This nanobody has to hold a mixed surface on a bacterial glucosamine/galactosamine-6-phosphate isomerase domain-containing protein. The outcomes and structures below are likely but unverified predictions from a structural model; nothing here has been measured.

Target sequence: MRHLKYNQLSVEIAASDRELGEAAAADLANVISEELAKKDEIAIIMALGAAQDAFYTAIKARSDIEWSRITVLHVDTYMGVAESREESGASRMRKHLLDEVKPKAFFPMRGDHEPVEEELARYTKLYNELDPVLCVVGIGNSGHLAFNDPPADFDTRDIIRVVFLDETTRKQIDSRGYFKSYEEVPRYGLSLTMHALLKPKRVLALVHDENKAGVIKQILEGPVTFMCPASLLQQSPNAVLYLNEPAASQLSPR

Starting nanobody sequence: QVQLVESGGGSVQAGGSLRLSCAASGYTYKYVLIAWFRQAPGKGDERVAVILTGFGTTNYADSVKGRFTISQDNAKNTVYLQMNSLKPEDTALYYCASDDFKKYNIKYTNWGQGTQVTVSS

The two are predicted to dock like this:
Amino acid sequence: MRHLKYNQLSVEIAASDRELGEAAAADLANVISEELAKKDEIAIIMALGAAQDAFYTAIKARSDIEWSRITVLHVDTYMGVAESREESGASRMRKHLLDEVKPKAFFPMRGDHEPVEEELARYTKLYNELDPVLCVVGIGNSGHLAFNDPPADFDTRDIIRVVFLDETTRKQIDSRGYFKSYEEVPRYGLSLTMHALLKPKRVLALVHDENKAGVIKQILEGPVTFMCPASLLQQSPNAVLYLNEPAASQLSPR
Amino acid sequence: QVQLVESGGGSVQAGGSLRLSCAASGYTYKYVLIAWFRQAPGKGDERVAVILTGFGTTNYADSVKGRFTISQDNAKNTVYLQMNSLKPEDTALYYCASDDFKKYNIKYTNWGQGTQVTVSS
């Protein structure tokens, strides 16, 4: 593991996906252990992503994470899609992790709830009452976290918002074949805000793909800007960015 | 029933700024989509920015991200398009459109007549 620091942000560069996943899993386990020494129960925010497969393998292999005392919150969902449908992030999270580790509770966002403002209020209340201690996220190709696409709102104190799904996201959904046509793909999602994602005591951001090397250079070496949302991590001493060498391949020598 | 009236168009040098206004009236819901479109000579319509009122949610075309800002004045029932760092390619008829918020589809049923923006080299 190579350790670097960009402004306030700690960056860990792993030699392999396995090393990345194991290091991030150890970091998560340490935070959980520390917080459960202080509290009977905790909450964490989890995201699903391909960058996280090695991470999920590593955390499932651990026996020191007391999942029965952990409530899981999610980062986003598609509007108009019930959380029980296989294309939902909630169903994929259950399949890839939660059905095996069996947390105390999992509260997905109810993307199909009407009216949507009731769900925004409900999830805001859940988030504030649970006060999650840890957030695990990936970073998208535009430098976004969850659905906080550029230009991102760095100033809001809202917890959750209705967002537009961009054309790239809608094309990815369409390619999975869950909807009859591109025109039937959801136009909106619900997303935790940048504020809500970065507020927890610890933030683990995981990126492992050479496709991301350019945006990683912008995030770490460029200015903090709402046009590259994860650049805000440069101001986050509570965050660690876990990379493999391919994702770090465009960074300037240090 | 819903009426949309644009203003603020004009001529400006490249690098300059303009602010367009869309005065909107006749709504029955507090959650309304209001969008700015533009039509450049010889090109089709492009949605450059949209705001979902009540939620504050915005979105932008890639061609204008970081340069244009859509906003709302709650007191005046007016949506603004602040256009900075203007380029000759931004020359177009700019017009606003609206509809009530609908979860599955974005469809614009009300259209303004537009205001011309001309950006010279």

Residue numbers run sequentially along each chain as shown, so the nanobody positions do not follow an antibody numbering scheme. On the target, the site combines a greasy center with a charged border. V162, V163 and F164 form a strand segment, with V116 and L120 on a neighboring helix and Y188 and M79 close by. Around them lie the acids E114, E117, D112 and D166 and the base R187. A binder has to bury the nonpolar residues without leaving the charged ones poorly matched.

In the starting model, the nanobody's CDR2 covers the strand: V50, T57 and N59 all touch target F164, and F55 reaches V116, L120 and V162. CDR1 places Y31 against E117 and L33 against F164. In CDR3, F101 and I106 meet Y188, while K103 pairs with E114. Framework residues Y60 and K65 touch the edge near P151.

Each candidate below is built on the parent, meaning the best-ranked design so far. A change is carried forward only when its candidate outranks the parent.

## Candidate 1: F55N

F55N is evaluated for its effect on binding to the target, and the computed call is strongly unfavorable. In the parent, CDR2 residue F55 lies against target V116, L120 and V162, three nonpolar side chains. With asparagine there, the model does not settle on a reliable pose, so no replacement contacts can be read. A likely reason is that a small polar amide is a poor substitute for an aromatic ring in a greasy pocket. The parent is unchanged.

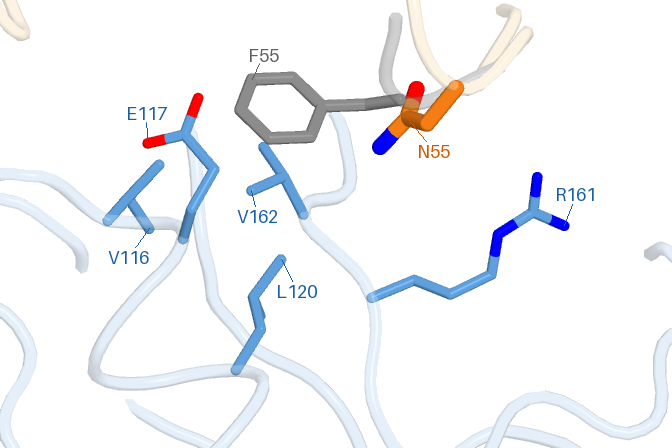
Close-up of F55N, with the old side chain in gray, the new one in orange and target residues V116, E117, L120, R161 and V162 in blue. Here and below, any dashes link polar atoms that lie close in one sampled model; the discussion ignores those that don't recur across predictions.

## Candidate 2: T57A

Against the target, the T57A variant is predicted to perform better than the parent. T57, also in CDR2, hydrogen-bonds through its side chain to the backbone of target V162 and touches V162, V163 and F164. Alanine gives up that hydrogen bond and keeps contact with V163 and F164. Elsewhere, Y31 gains a hydrogen bond to E117, while I106 loses its contact with F164. One inference is that a small nonpolar side chain suits this strand better than a hydroxyl, even at the price of a hydrogen bond. A57 is carried forward in the new parent.

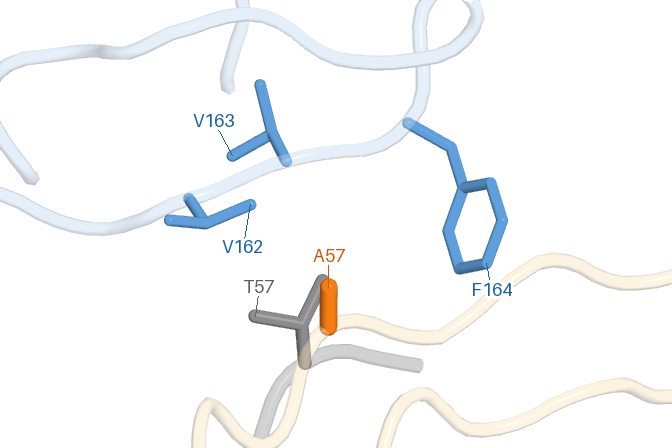
Close-up of T57A beside target residues V162, V163 and F164.

## Candidate 3: K103H

If K103H is introduced into the binder, binding to the target is expected to weaken greatly. K103 sits in CDR3, where its positive charge forms a salt bridge with target E114. The histidine version gives no dependable pose, so its own contacts remain unknown. Histidine is shorter than lysine and often uncharged near neutral pH, so a weaker match to the acid is a reasonable inference. The parent keeps K103.

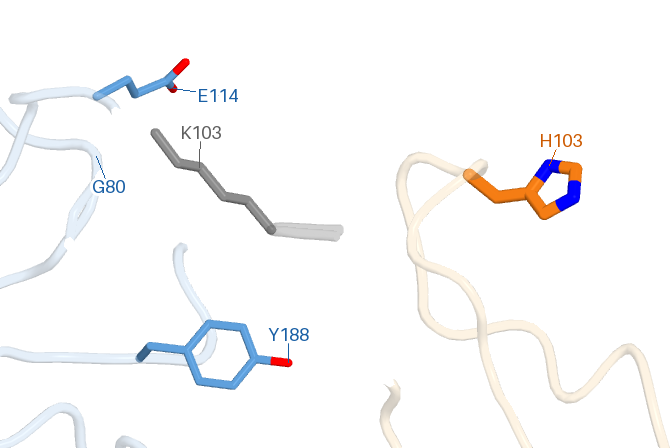
Close-up of K103H, laid onto the earlier design's pose, with target residues G80, E114 and Y188.

## Candidate 4: L33I and F101I

L33I and F101I are evaluated together for their effect on binding to the target, and the predicted call is strongly unfavorable. L33, in CDR1, rests on target F164; F101, in CDR3, lies against M79 and Y188. Neither isoleucine can be placed with confidence. The change at F101 removes an aromatic ring, whereas L33I only reshapes an aliphatic side chain, so losing the ring may matter more. The pair was not separated, however, and the blame cannot be assigned. The parent stands.

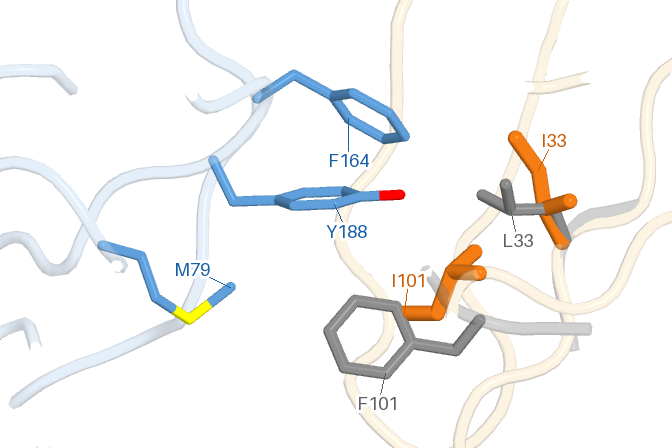
Close-up of L33I and F101I, laid onto the earlier design's pose, with target residues M79, F164 and Y188.

## Candidate 5: L52G

Against the target, the L52G variant is predicted to perform far worse than the parent. L52 is a CDR2 residue whose side chain contacts target F164 and Y188, two of the site's aromatic residues. Glycine has no side chain to offer them, and the modelled pose is no longer trustworthy. The probable cause is the loss of nonpolar bulk at the center of the interface. L52 stays in the parent.

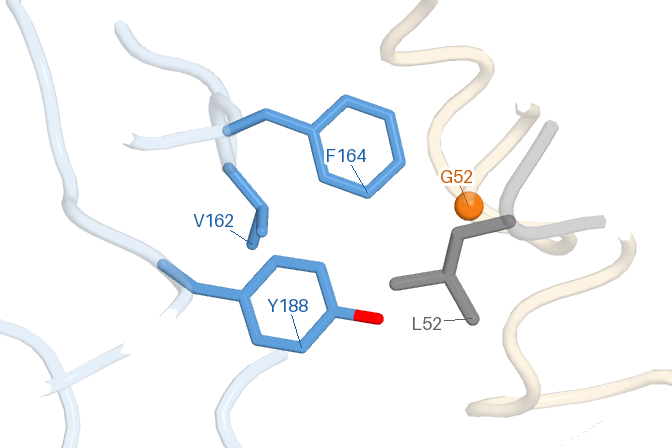
Close-up of L52G beside target residues V162, F164 and Y188.

## Candidate 6: L52W and N105K

If L52W and N105K are introduced into the binder together, binding to the target is predicted to weaken greatly. L52 again starts against target F164 and Y188, while N105, in CDR3, has only slight contact with E183 and R187. The model offers no reliable placement for either new side chain. Tryptophan is much larger than leucine, so crowding is possible, but lysine also brings a positive charge near R187. The two effects cannot be told apart here. Neither change is kept.

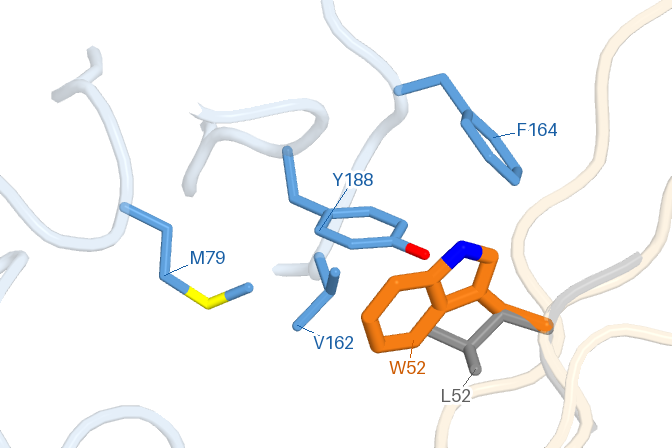
Close-up of L52W, laid onto the earlier design's pose, with target residues M79, V162, F164 and Y188.

## Candidate 7: T58Y

T58Y is evaluated for its effect on binding to the target, and the predicted call is neutral. T58, in CDR2, makes only marginal contact with target F164. Tyrosine turns to P151 instead, touching it and hydrogen-bonding to its backbone through the side chain. A57 also gains contact with V162, and the salt bridge to E114 passes from K103 to its neighbor K102. The new contacts at the edge bring no clear predicted gain, perhaps because they lie away from the greasy center. The parent keeps T58.

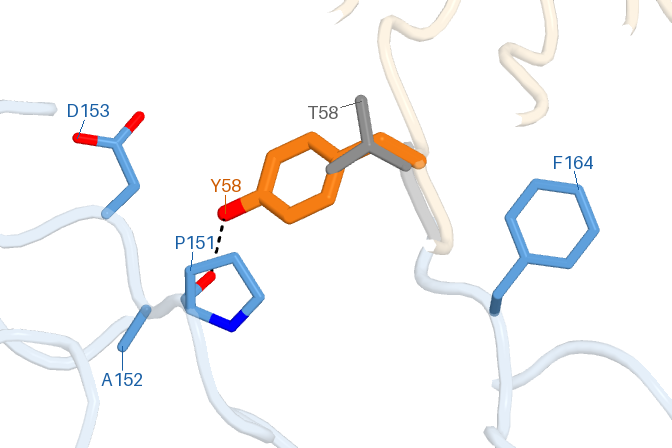
Close-up of T58Y beside target residues P151, A152, D153 and F164.

## Candidate 8: K103I

Against the target, the K103I variant is predicted to perform better than the parent. The lysine's salt bridge with target E114 disappears, and isoleucine instead packs among M79, D112 and E114. Around it, F55 adds contact with E117, I106 regains F164, and F101 exchanges M79 for V116. Y31 loses its hydrogen bond to E117. The likely explanation is that a compact nonpolar side chain next to M79 is worth more here than the charge pair. I103 joins A57 in the new parent.

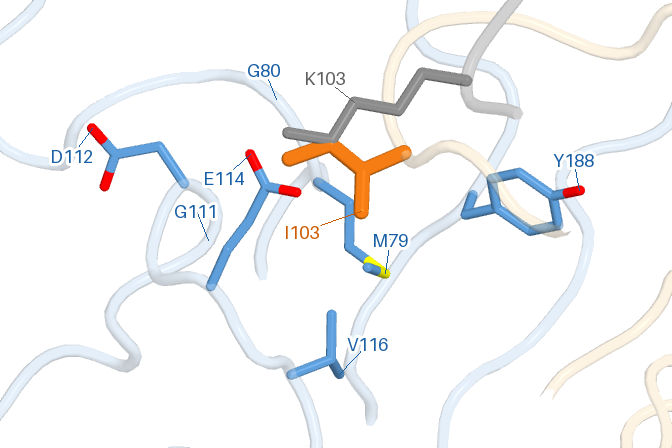
Close-up of K103I beside target residues M79, G80, G111, D112, E114, V116 and Y188.

## Candidate 9: V50F and F101W

If V50F and F101W are introduced into the binder, binding to the target is expected to weaken greatly. In CDR2, phenylalanine at 50 touches target F164 just as valine does. In CDR3, tryptophan at 101 keeps V116 and Y188 and adds M79. The losses fall on their neighbors: I103 leaves E114, Y104 leaves G80, and I106 leaves Y188. Two larger side chains may be pushing CDR3 out of place, though which of them does so is unresolved. V50 and F101 remain.

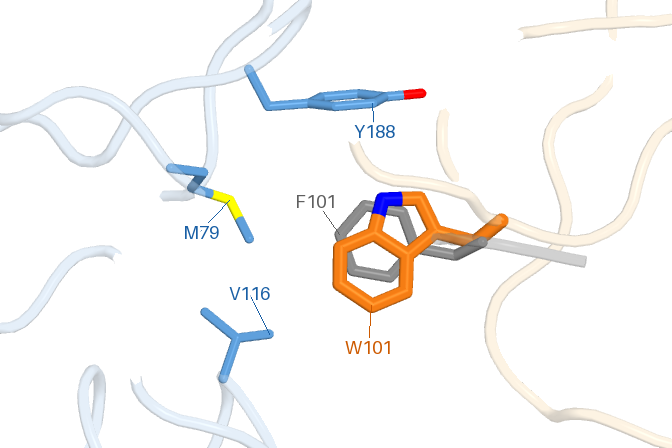
Close-up of F101W beside target residues M79, V116 and Y188.

## Candidate 10: I103Y and I106V

I103Y and I106V are evaluated together for their effect on binding to the target, and the computed call is strongly unfavorable. Both are CDR3 positions. In the parent, I103 contacts target M79, D112 and E114, while I106 contacts F164, R187 and Y188. With both replaced, the model commits to no clear pose. Tyrosine is larger and more polar than isoleucine, and valine is slightly smaller, so either could disturb the fit. This pair alone does not say which. Both isoleucines stay.

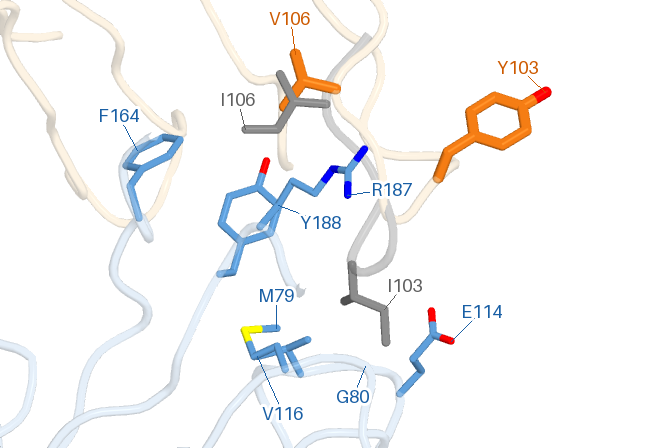
Close-up of I103Y and I106V, laid onto the earlier design's pose, with target residues M79, G80, E114, V116, F164, R187 and Y188.

## Candidate 11: L52M

Against the target, the L52M variant is predicted to perform far worse than the parent. This is surprising at the position itself, because L52 touches only target F164 in this parent, whereas methionine touches V162, F164 and Y188. The losses are elsewhere: F55 leaves E117, F101 trades V116 for M79, and I106 leaves F164. These shifts may contribute, but the contacts do not fully account for so large a drop. L52 is retained.

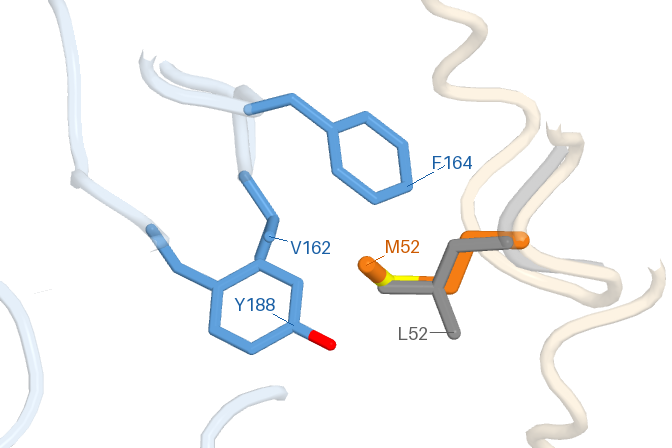
Close-up of L52M beside target residues V162, F164 and Y188.

## Candidate 12: A57P

If A57P is introduced into the binder, binding to the target is predicted to weaken greatly. A57 touches target F164, and proline keeps that contact while adding V162. The contacts therefore give no reason for the decline. Proline's ring does restrict the backbone, so strain within CDR2 is a possible cause, though the model does not show it directly. The parent keeps A57.

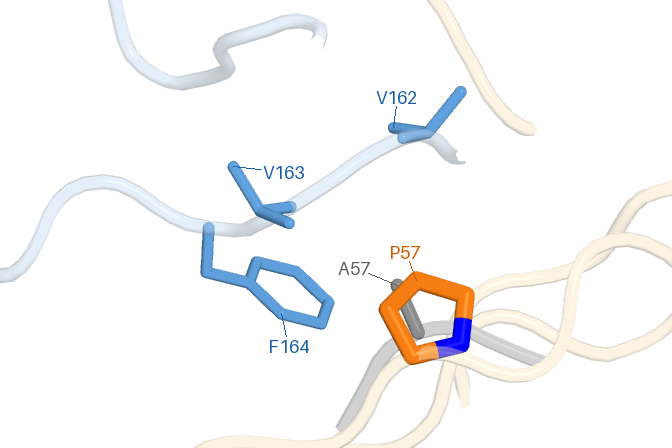
Close-up of A57P beside target residues V162, V163 and F164.

## Candidate 13: I103Y

I103Y is evaluated on its own for its effect on binding to the target, and the predicted call is strongly unfavorable. I103 sits against target M79, D112 and E114, and tyrosine there leaves the model without a dependable pose. This one change is enough for a large predicted loss, so candidate 10 says little about I106V. The added size and the hydroxyl probably suit the space less well than isoleucine does. I103 stays.

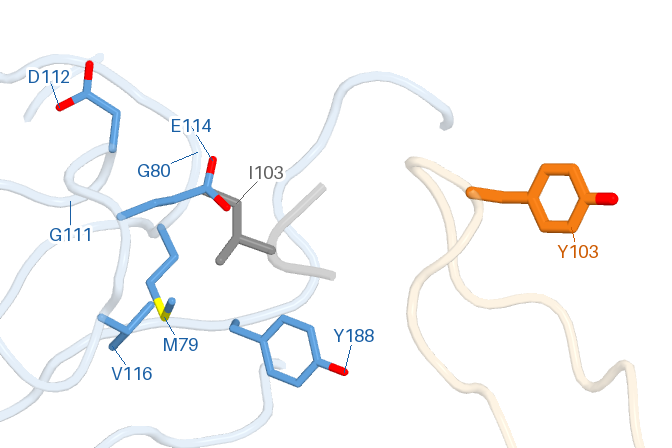
Close-up of I103Y, laid onto the earlier design's pose, with target residues M79, G80, G111, D112, E114, V116 and Y188.

## Candidate 14: Y29S and L33V

Against the target, the variant carrying Y29S and L33V is predicted to perform better than the parent. Both changes are in CDR1. Residue 29 has no steady target contact before or after, and valine at 33 touches F164 and Y188 only lightly where leucine packed on F164. The gains lie nearby: K30 forms a salt bridge with E117, L52 reaches V162, and N105 hydrogen-bonds to R187. Smaller side chains may let CDR1 settle differently, but the share of each change is unknown. S29 and V33 join the parent.

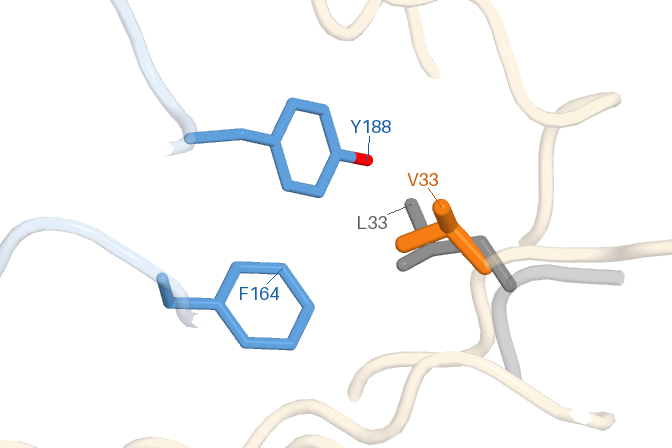
Close-up of L33V beside target residues F164 and Y188.

## Candidate 15: F55L

If F55L is introduced into the binder, binding to the target is predicted to stay about the same. F55 packs on target V116, L120 and V162; leucine stays near all three, but more loosely. V33 gains contact with F164, while N105 loses its hydrogen bond to R187. Leucine is still nonpolar, which probably explains why it is tolerated here when asparagine was not. With no clear gain, the parent keeps F55.

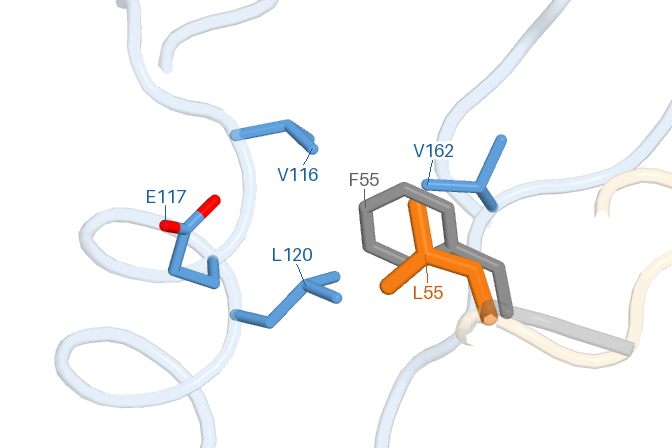
Close-up of F55L beside target residues V116, E117, L120 and V162.

## Candidate 16: Y31L and I106L

Y31L and I106L are evaluated together for their effect on binding to the target, and the predicted call is unfavorable. Leucine at 31, in CDR1, only grazes target E117, which tyrosine packed against. At 106, in CDR3, leucine keeps R187 but drops F164 and Y188. The K30 salt bridge with E117 and the N105 hydrogen bond to R187 also vanish, although V33 gains F164. The lost contacts fit the decline, but they cannot be divided between the two changes. Y31 and I106 remain.

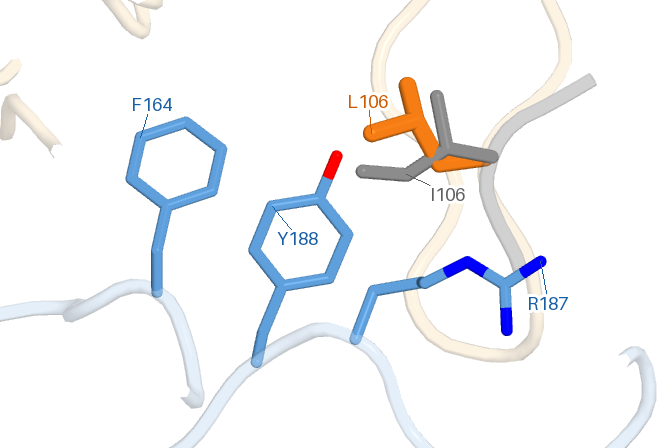
Close-up of I106L beside target residues F164, R187 and Y188.

## Candidate 17: N105D

Against the target, the N105D variant is predicted to perform on par with the parent. N105, in CDR3, hydrogen-bonds to target R187, whereas aspartate makes only faint contact with it. V33 gains contact with F164. An acid should attract arginine, yet nearby E183 is also negative and may offset the benefit. The parent keeps N105.

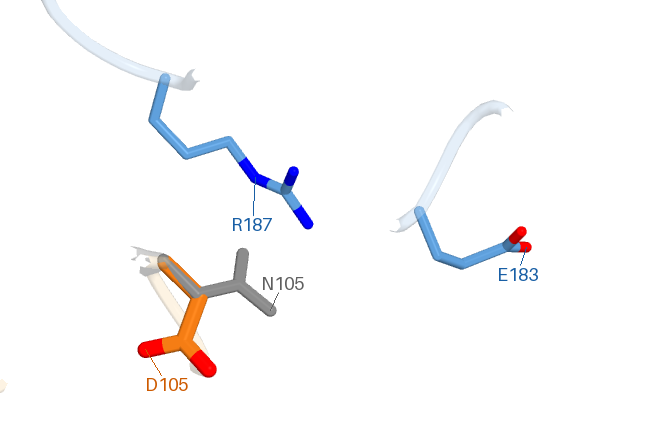
Close-up of N105D beside target residues E183 and R187.

## The resulting design

The best-ranked design is candidate 14, which carries T57A, K103I, Y29S and L33V. It is predicted to bind far better than the starting nanobody, with a confidently modelled interface.

Final nanobody sequence: QVQLVESGGGSVQAGGSLRLSCAASGYTSKYVVIAWFRQAPGKGDERVAVILTGFGATNYADSVKGRFTISQDNAKNTVYLQMNSLKPEDTALYYCASDDFKIYNIKYTNWGQGTQVTVSS

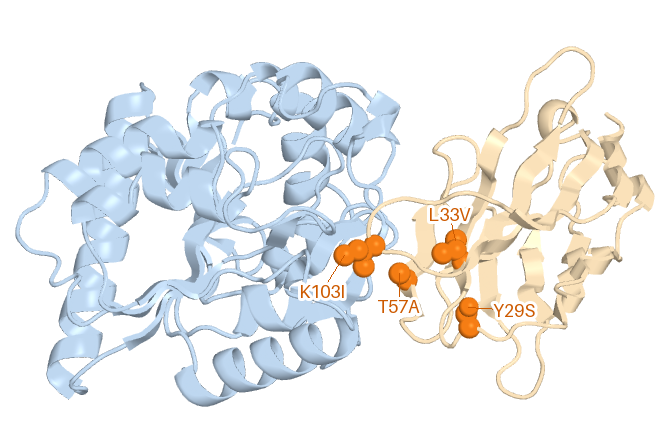
The whole final complex, with the target in pale blue, the binder in pale orange and the side chains that differ from the start as orange spheres.

## What this target favors in a binder

The predictions favor a nonpolar center with polar contacts at its rim. In CDR2, position 55 needs a nonpolar side chain against V116, L120 and V162: phenylalanine and leucine rank alike, while asparagine fares far worse. Position 52 favors leucine against V162 and F164. Glycine and methionine are both strongly disfavored, and tryptophan failed only in a pair. Position 57 favors small, flexible alanine over threonine, and proline should be avoided.

In CDR3, position 103 favors isoleucine beside M79, D112 and E114. It outranks lysine despite the lost salt bridge, and histidine and tyrosine are poor choices. Phenylalanine at 101 and isoleucine at 106 serve V116, Y188, F164 and R187, but their replacements were tried only alongside other changes, so that preference is less certain. Position 105 accepts asparagine or aspartate near R187.

In CDR1, Y31 and K30 address E117, and valine is acceptable at 33, at least together with serine at 29. At the edge, K65 pairs with D166 and Y60 touches P151, though neither was varied. Extra contact with P151 from position 58 adds no clear benefit.

The broader lesson is that more contacts do not guarantee a better prediction: L52M and A57P both gain contacts at their own positions and still rank far worse. The safer course is to preserve the nonpolar center and be wary of bulk, polarity or backbone restriction there.